Reading a nanobody interface with an ArsR family regulator

A glutamate at the end of a helix stands out in this site on the target, an ArsR family DNA-binding transcriptional regulator from Microlunatus soli. The binder is a nanobody of 116 residues. All structures and outcomes here are computed predictions, not measurements.

Target sequence: MTPAVADESASLARLARALSDPVRLRMLVALSESPAYPSDLADALKVSPSNMLDHLRHLRECGLVESVPGGVGSFVRLADLHLVTAVEELRNSAAFAVTTRNARSGDRPAGIADESVILAGSCG

Starting binder: QVQLQESGGGLVQAGGSLRLSCVASGRLTSDTAMVWFRQAPGKERKFVAAIGRSLILYAESVKGRFTISRDNAKNTVHLQMNSLKPEDTAVYYCHSYNRRTGDDYWGKGTQVTVSS

Co-folded model of the target and the binder:
């Protein structure tokens, strides 16, 4: 296994962990559209200031967001502009999976293969 | 390379309305987020409203009273401000951010004064 493949797996795991929390997902979506001050983001998403700072610390530790000094207060943005496209494509893939599951939900219950199928775009 | 020019500020009585405009000299695309901020005397700049590709956000203090909109054909963003209160008095700044390049720009601001 090459170092580039190992690095990609670690990066994807960090993104997946961030997306596993609904608040962090909403934060990443909002930040993919515009950077923000933490207090403005907290107000817009209706999250307490302390809860927002905890989530931002987690995202910073994962390398997904960065604070930009030089403005008034702490200005936060996505650390990598490629994350904009990645978040959009993950949203598109999730919407496709929901649409596919809804079209089939009347036939049978979902199984363990459905999660692996979401990644491959086929039905098990 | 984008220059932003705000207009539409002025003096208005409480309960009145104003419509702010922000015109960009460069091309704005759907990947450009446009944000209104305001700064009252002696206070930090605060978020008012943002319009991105698919997202519109408002500060809680203006929700229901202010409406942000954009006309990409005219490279213009508007902030319709209704039911104005004295606490809305501030310099209002337009800000653009291109989410694909990371470029951001600020306007020079327009004064809004709401008298009681």
């Amino acid at each position: 296994m090459t170092p580039a493949v190992a690095d990609e797996s670690a990066s994807l795991a960090r993104l997946a962990r961030a997306l596993s929390d609904p608040v962090r997902l909403r934060m990443l979506v909002a930040l993919s559209e515009s950077p923000a001050y933490p207090s403005d983001l907290a107000d817009a998403l209706k999250v307490s200031p302390s809860n927002m700072l905890d989530h931002l610390r987690h995202l910073r530790e994962c390398g997904l967001v960065e604070s930009v000094p030089g403005g008034v207060g702490s200005f936060v943005r996505l650390a990598d502009l490629h994350l904009v496209t990645a978040v959009e494509e993950l949203r598109n893939s999730a919407a496709f999976a929901v649409t596919t599951r809804n079209a089939r939900s009347g036939d049978r219950p979902a199984g363990i293969a459905d999660e692996s199928v979401i990644l491959a775009g086929s039905c098990g | 390379q984008v220059q932003l020019q705000e207009s539409g500020g002025g003096l208005v009585q409480a309960g009145g309305s104003l419509r702010l405009s922000c015109v960009a000299s460069g091309r704005l695309t759907s990947d450009t987020a446009m944000v209104w901020f305001r700064q009252a005397p002696g206070k930090e700049r605060k978020f008012v409203a943002a319009i991105g590709r698919s997202l519109i956000l408002y500060a809680e203090s203006v929700k229901g009273r202010f409406t942000i909109s954009r006309d990409n054909a005219k490279n213009t963003v508007h902030l319709q401000m209704n039911s104005l209160k004295p606490e809305d008095t501030a310099v209002y700044y337009c800000h653009s951010y291109n989410r694909r390049t990371g470029d951001d720009y600020w306007g020079k601001g327009t004064q809004v004064t709401v008298s009681s």

Numbering runs sequentially along each chain and follows no antibody scheme. The glutamate is target Glu33, met by Arg53, Ser54 and Leu55 of the binder's CDR2 loop. Nearby, target Glu88 forms salt bridges with binder Arg53, Arg99 and Arg100. Each mutant is built from and compared with the working design, the best so far.

1. Would Ser54His/His95Val, in CDR2 and CDR3, compromise the binder's hold on the target? Yes, the predicted hold loosens. Binder Ser54 hydrogen-bonds to target Glu33, while His95 grazes target Phe75. The mutant cannot be placed reliably, and neither mutation can be blamed alone.

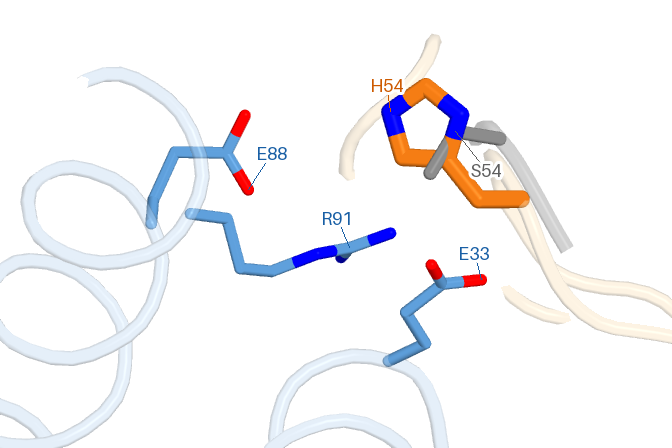
Ser54His near target Glu33, Glu88 and Arg91, with the old side chain gray, the new one orange and target residues blue. Here and below, any dashes link polar atoms that lie close in one sampled model; the description keeps to bonds found in a majority of the models.

2. Tyr58Ile, in CDR2, would impair recognition of the target: true? Not true; predicted recognition stays about level. The tyrosine only brushes target Ala44, and isoleucine finds no lasting contact, so little seems to depend on this side chain. Binder Tyr97 trades packing against target Ser34 for Arg77. The working design keeps Tyr58.

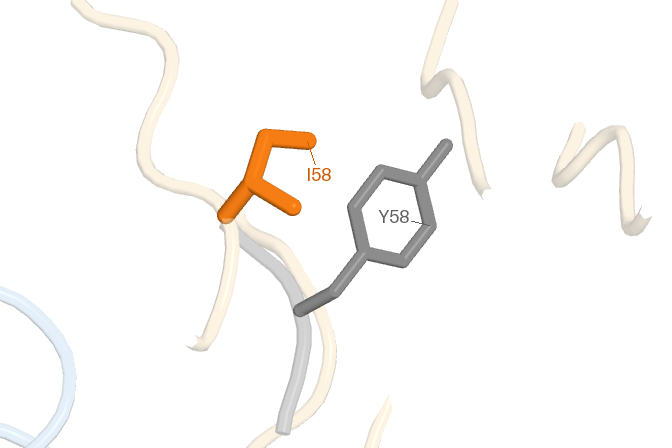
Tyr58Ile, with no target residue close enough to draw.

3. May I ask whether Tyr97Met, in CDR3, is bad news for binding? Yes, the prediction is bad news. The tyrosine ring rests against target Ser34 and Pro35, whereas the mutant has no dependable placement. A flexible methionine may be a poor substitute for a flat ring against proline.

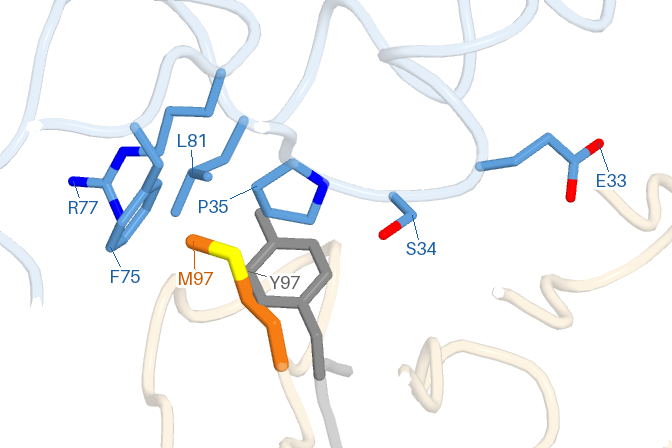
Tyr97Met beside target Ser34, Pro35, Phe75 and Arg77.

4. Any binding benefit from Val35Phe, in CDR1? None; it is a predicted liability. Valine lies just within reach of target Ser34. A much larger ring might crowd this spot or the binder's own side chains, but the modelled complex is too uncertain to show it.

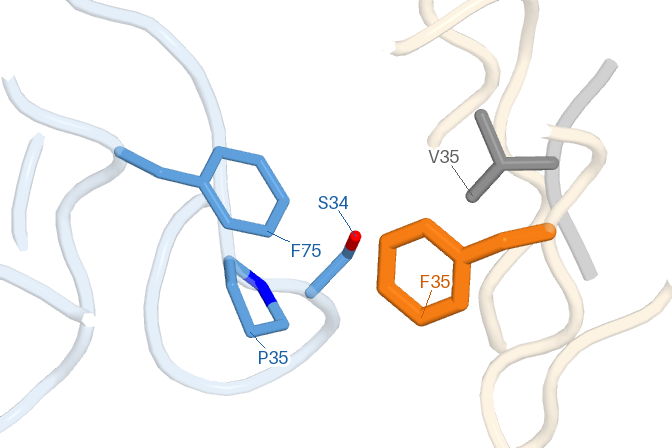
Val35Phe near target Ser34, Pro35 and Phe75.

5. Does Arg99Asn, in CDR3, affect how the binder binds? It seems to: predicted binding weakens. Arginine lies against target Val84 and pairs its charge with Glu88. The mutant's contacts are unresolved, but asparagine, short and neutral, probably cannot do both jobs.

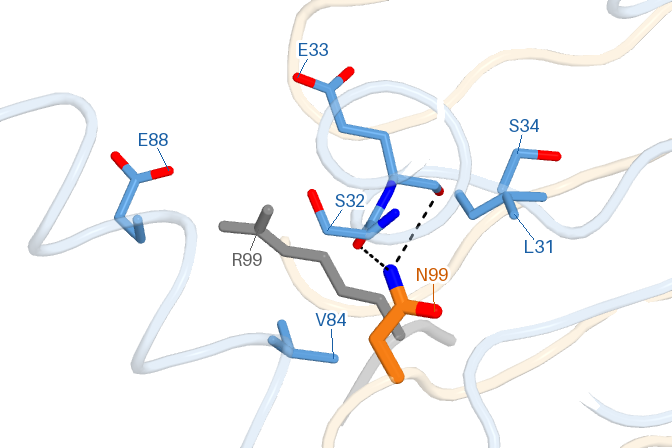
Arg99Asn near target Ser32, Val84 and Glu88.

6. Is Tyr97Leu a gain-of-affinity mutation? No, it reduces predicted affinity. No trustworthy arrangement replaces the tyrosine's fit against target Ser34 and Pro35. Taken with methionine, leucine suggests that being hydrophobic is not enough at this CDR3 position.

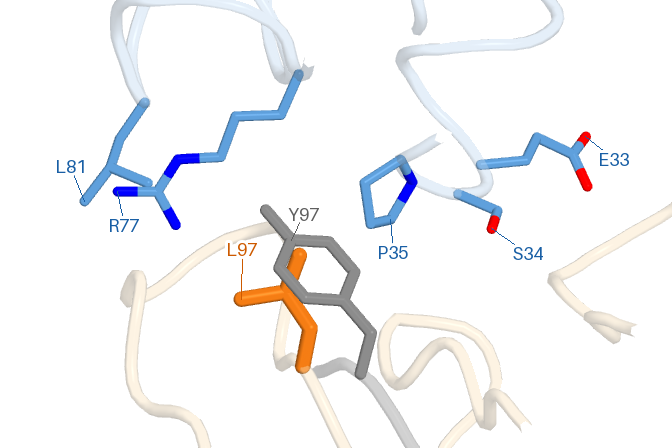
Tyr97Leu beside target Ser34, Pro35, Arg77 and Leu81.

7. Would Tyr97Asn compromise the binder's hold? Yes, and the predicted loss is large. Asparagine is small and polar, offering neither a ring nor much nonpolar surface to target Ser34 and Pro35. That may explain the steep drop, although the mutant's position on the target is unsettled.

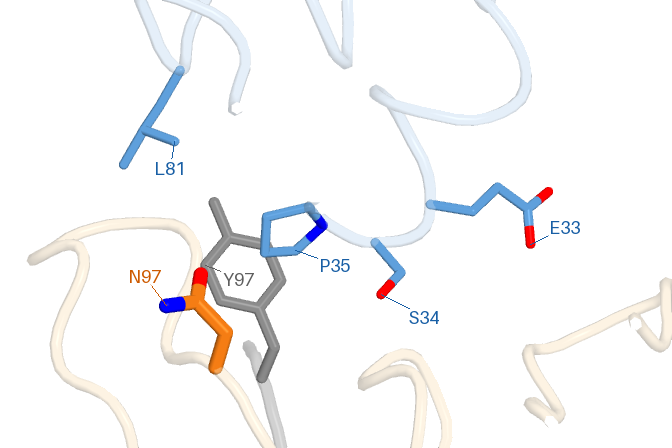
Tyr97Asn laid onto the working design's pose, near target Glu33, Ser34, Pro35 and Leu81.

8. Tyr97Trp would impair recognition: true? Not true; computed recognition holds roughly steady. Tryptophan covers target Ser34 and Pro35 as tyrosine does, supporting a preference for an aromatic ring. Binder Arg99 gains a hydrogen bond to the target's Ser32 backbone, while Arg100 loses its links to target Thr85 and Glu88. The starting binder remains the working design.

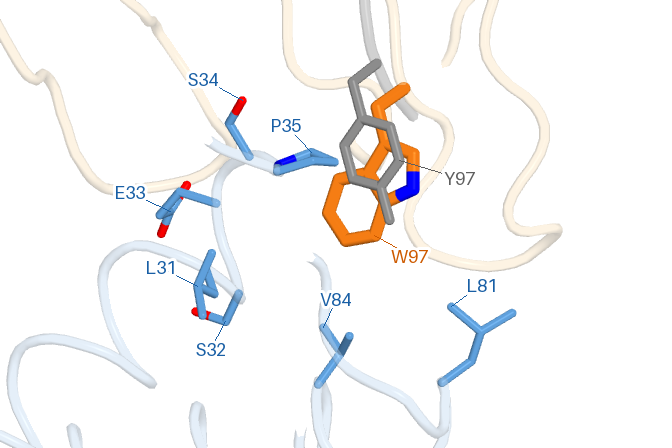
Tyr97Trp beside target Ser32, Ser34, Pro35 and Leu81.

9. Is Arg53Lys/Ser54Thr, in CDR2, bad news for binding? No, the prediction is good news. Lysine preserves arginine's backbone hydrogen bond to target Glu33 and its salt bridge with Glu88. Threonine keeps serine's bonds to target Glu33, and a hydrogen bond to target Arg91 appears. Neither mutation is tested alone here, and both enter the working design.

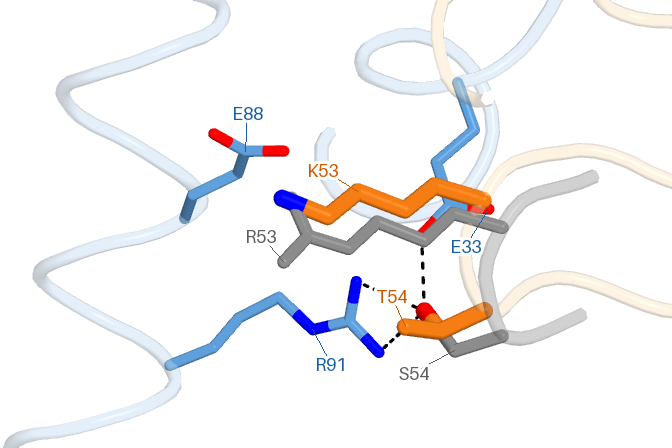
Arg53Lys/Ser54Thr near target Glu33, Glu88 and Arg91.

10. Any binding benefit from Leu57Met, in CDR2? No real benefit or harm is predicted. Both side chains lean on target Ala44, and their similar size and nonpolar character seem to make them interchangeable. Leucine stays.

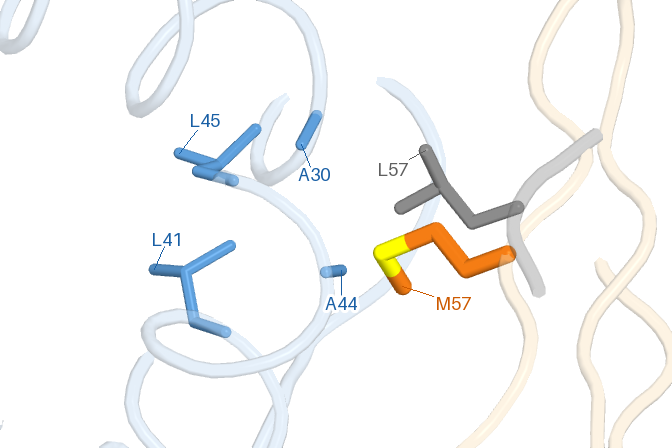
Leu57Met near target Ala30, Leu41, Ala44 and Leu45.

11. Does Leu55Ile/Arg99Lys, in CDR2 and CDR3, affect binding? It seems to: predicted binding weakens sharply. Binder Leu55 nestles against target Ala30 and Glu33, with a backbone hydrogen bond to the latter. Binder Arg99 engages target Val84, Glu88 and the Ser32 backbone. Isoleucine branches closer to the backbone, and lysine lacks arginine's broad hydrogen-bonding tip. Either could matter, but the mutant yields no reliable complex and the two effects cannot be separated.

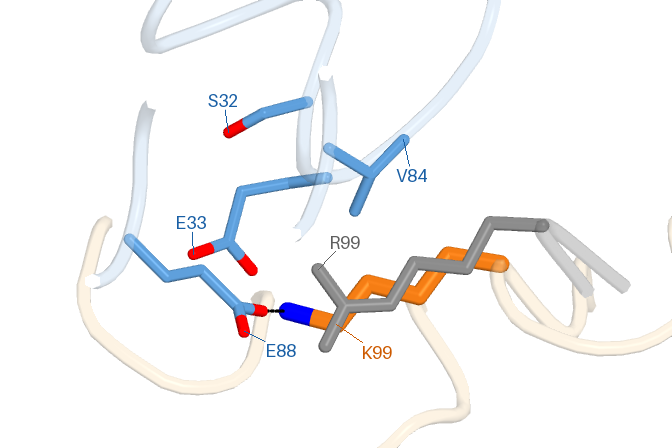
Arg99Lys near target Ser32, Glu33, Val84 and Glu88.

12. Is Gly102Arg, in CDR3, a gain-of-affinity mutation? Yes, predicted affinity improves. Glycine scarcely reaches target Arg77. Arginine forms a salt bridge with target Glu66, lies along Arg77 and Leu81, and hydrogen-bonds to the backbone of Leu78 and Ala79. These gains apparently outweigh the nearby positive charge of target Arg77. In the framework, binder Glu60 gains packing with target Lys46, while Phe37 loses it with target Phe75. The working design takes Arg102.

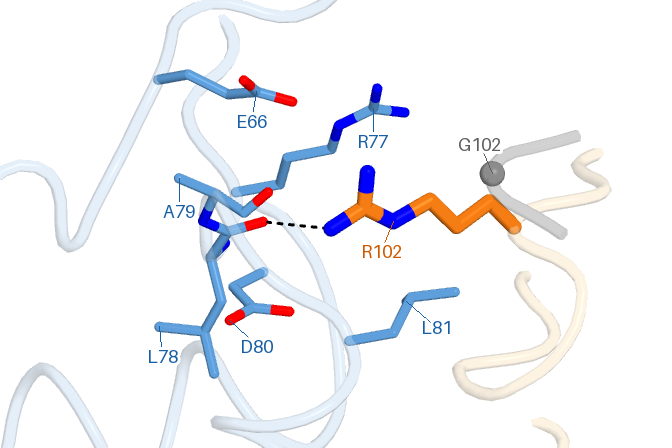
Gly102Arg near target Glu66, Arg77, Leu78, Ala79 and Leu81.

13. Would Leu57Phe compromise the binder's hold? Unlikely; the hold is predicted to tighten. In the current working design, this CDR2 leucine only skims target Ala30. Phenylalanine presses against both Ala30 and Ala44, although binder Leu55 gives up its Ala30 contact. The small alanines plausibly leave room for a broad ring. Phe57 is carried forward.

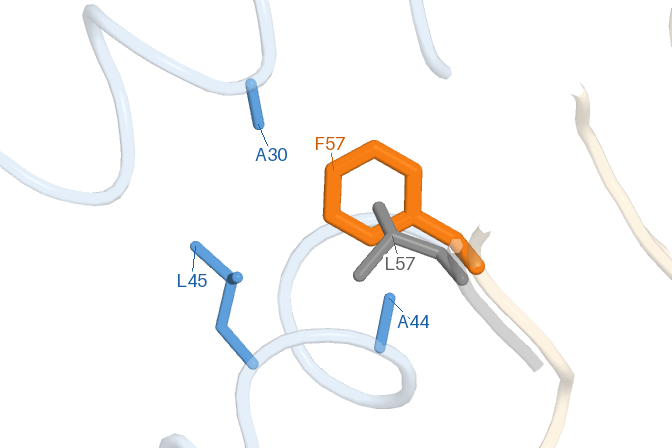
Leu57Phe near target Ala30, Ala44 and Leu45.

14. Thr54Ser/Arg102Gly would impair recognition: true? True, predicted recognition suffers. Serine retains threonine's hydrogen bonds to target Glu33 and Arg91, but glycine leaves only a faint touch on target Arg77. Binder Arg100 also lets go of target Thr85 and Glu88, and new contacts from binder Phe57 to Glu33 and Tyr97 to Arg77 do not compensate. Given mutant 12, losing Arg102 is the likelier cause.

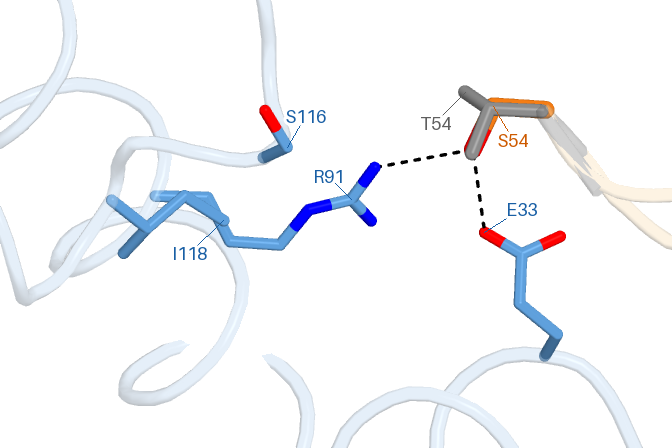
Thr54Ser near target Glu33, Arg91, Ser116 and Ile118.

15. May I ask whether His95Trp, in CDR3, is bad news for binding? No, the prediction is neither good nor bad. Histidine sits against target Phe75, and tryptophan reaches Pro35 as well. Binder Leu55 and Tyr97 pick up target Val29 and Phe75 respectively, but binder Glu60 loses its packing against Asp43 and its salt bridge with Lys46. The changes may cancel, and His95 stays.

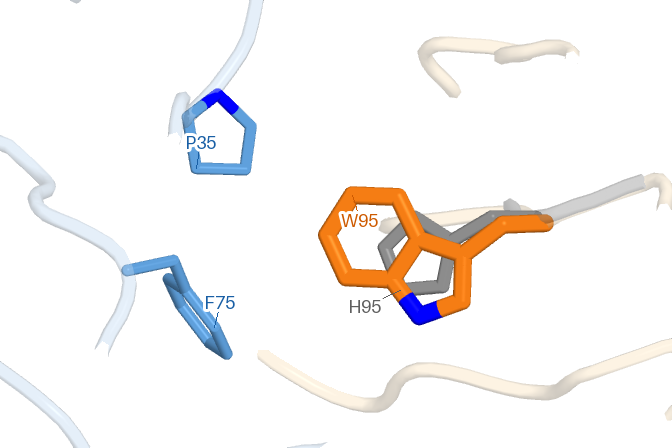
His95Trp beside target Pro35 and Phe75.

16. Is Arg102Ile a gain-of-affinity mutation? No, predicted affinity falls. Isoleucine still meets target Arg77, but loses the Glu66 salt bridge, the Leu81 packing and the bonds to the target backbone. Binder Arg45 gains contact with target Tyr37, while Glu60 loses packing against target Asp43. Position 102 appears to need reach and a polar tip more than bulk alone.

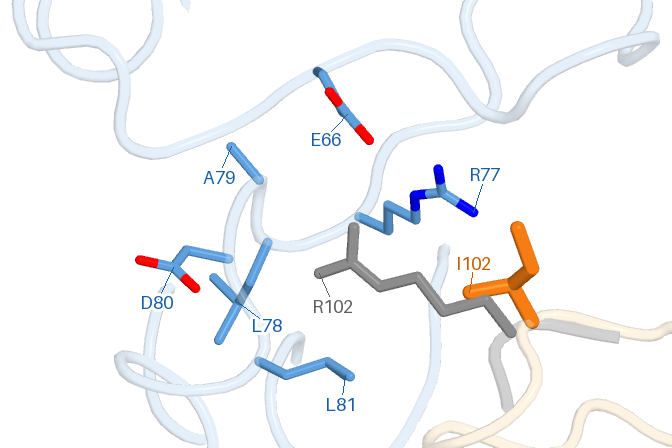
Arg102Ile near target Glu66, Arg77, Leu78, Ala79 and Leu81.

The best design overall is mutant 13, carrying Arg53Lys/Ser54Thr/Leu57Phe/Gly102Arg. It is predicted to bind far better than the start, and its interface is modelled with confidence.

Final binder: QVQLQESGGGLVQAGGSLRLSCVASGRLTSDTAMVWFRQAPGKERKFVAAIGKTLIFYAESVKGRFTISRDNAKNTVHLQMNSLKPEDTAVYYCHSYNRRTRDDYWGKGTQVTVSS

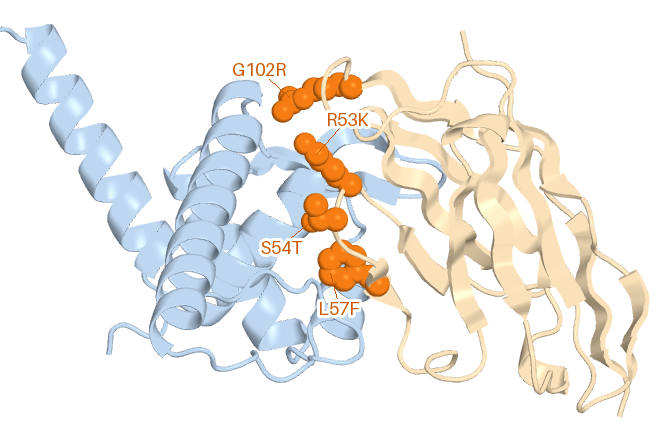
The whole final complex, with the target pale blue, the binder pale orange and side chains that differ from the start as orange spheres.

What does this target want from a binder? The predictions favor positive side chains facing its glutamates: Lys53, Arg99 and Arg100 around target Glu88, and Arg102 reaching target Glu66 and the nearby backbone. Binder residues 53 to 55 hold target Glu33 through backbone hydrogen bonds, helped by a small hydroxyl side chain at 54. Aromatic rings are favored at 57, with phenylalanine over target Ala30 and Ala44, and at 97, with tyrosine or tryptophan against target Pro35. Binder Phe37, His95 and Trp106 also gather around target Phe75.

The predictions argue against nonaromatic residues at 97, phenylalanine at 35, asparagine at 99, and glycine or isoleucine at 102. Ser54His/His95Val and Leu55Ile/Arg99Lys are disfavored as pairs, the latter a warning that even conservative mutations can be costly here.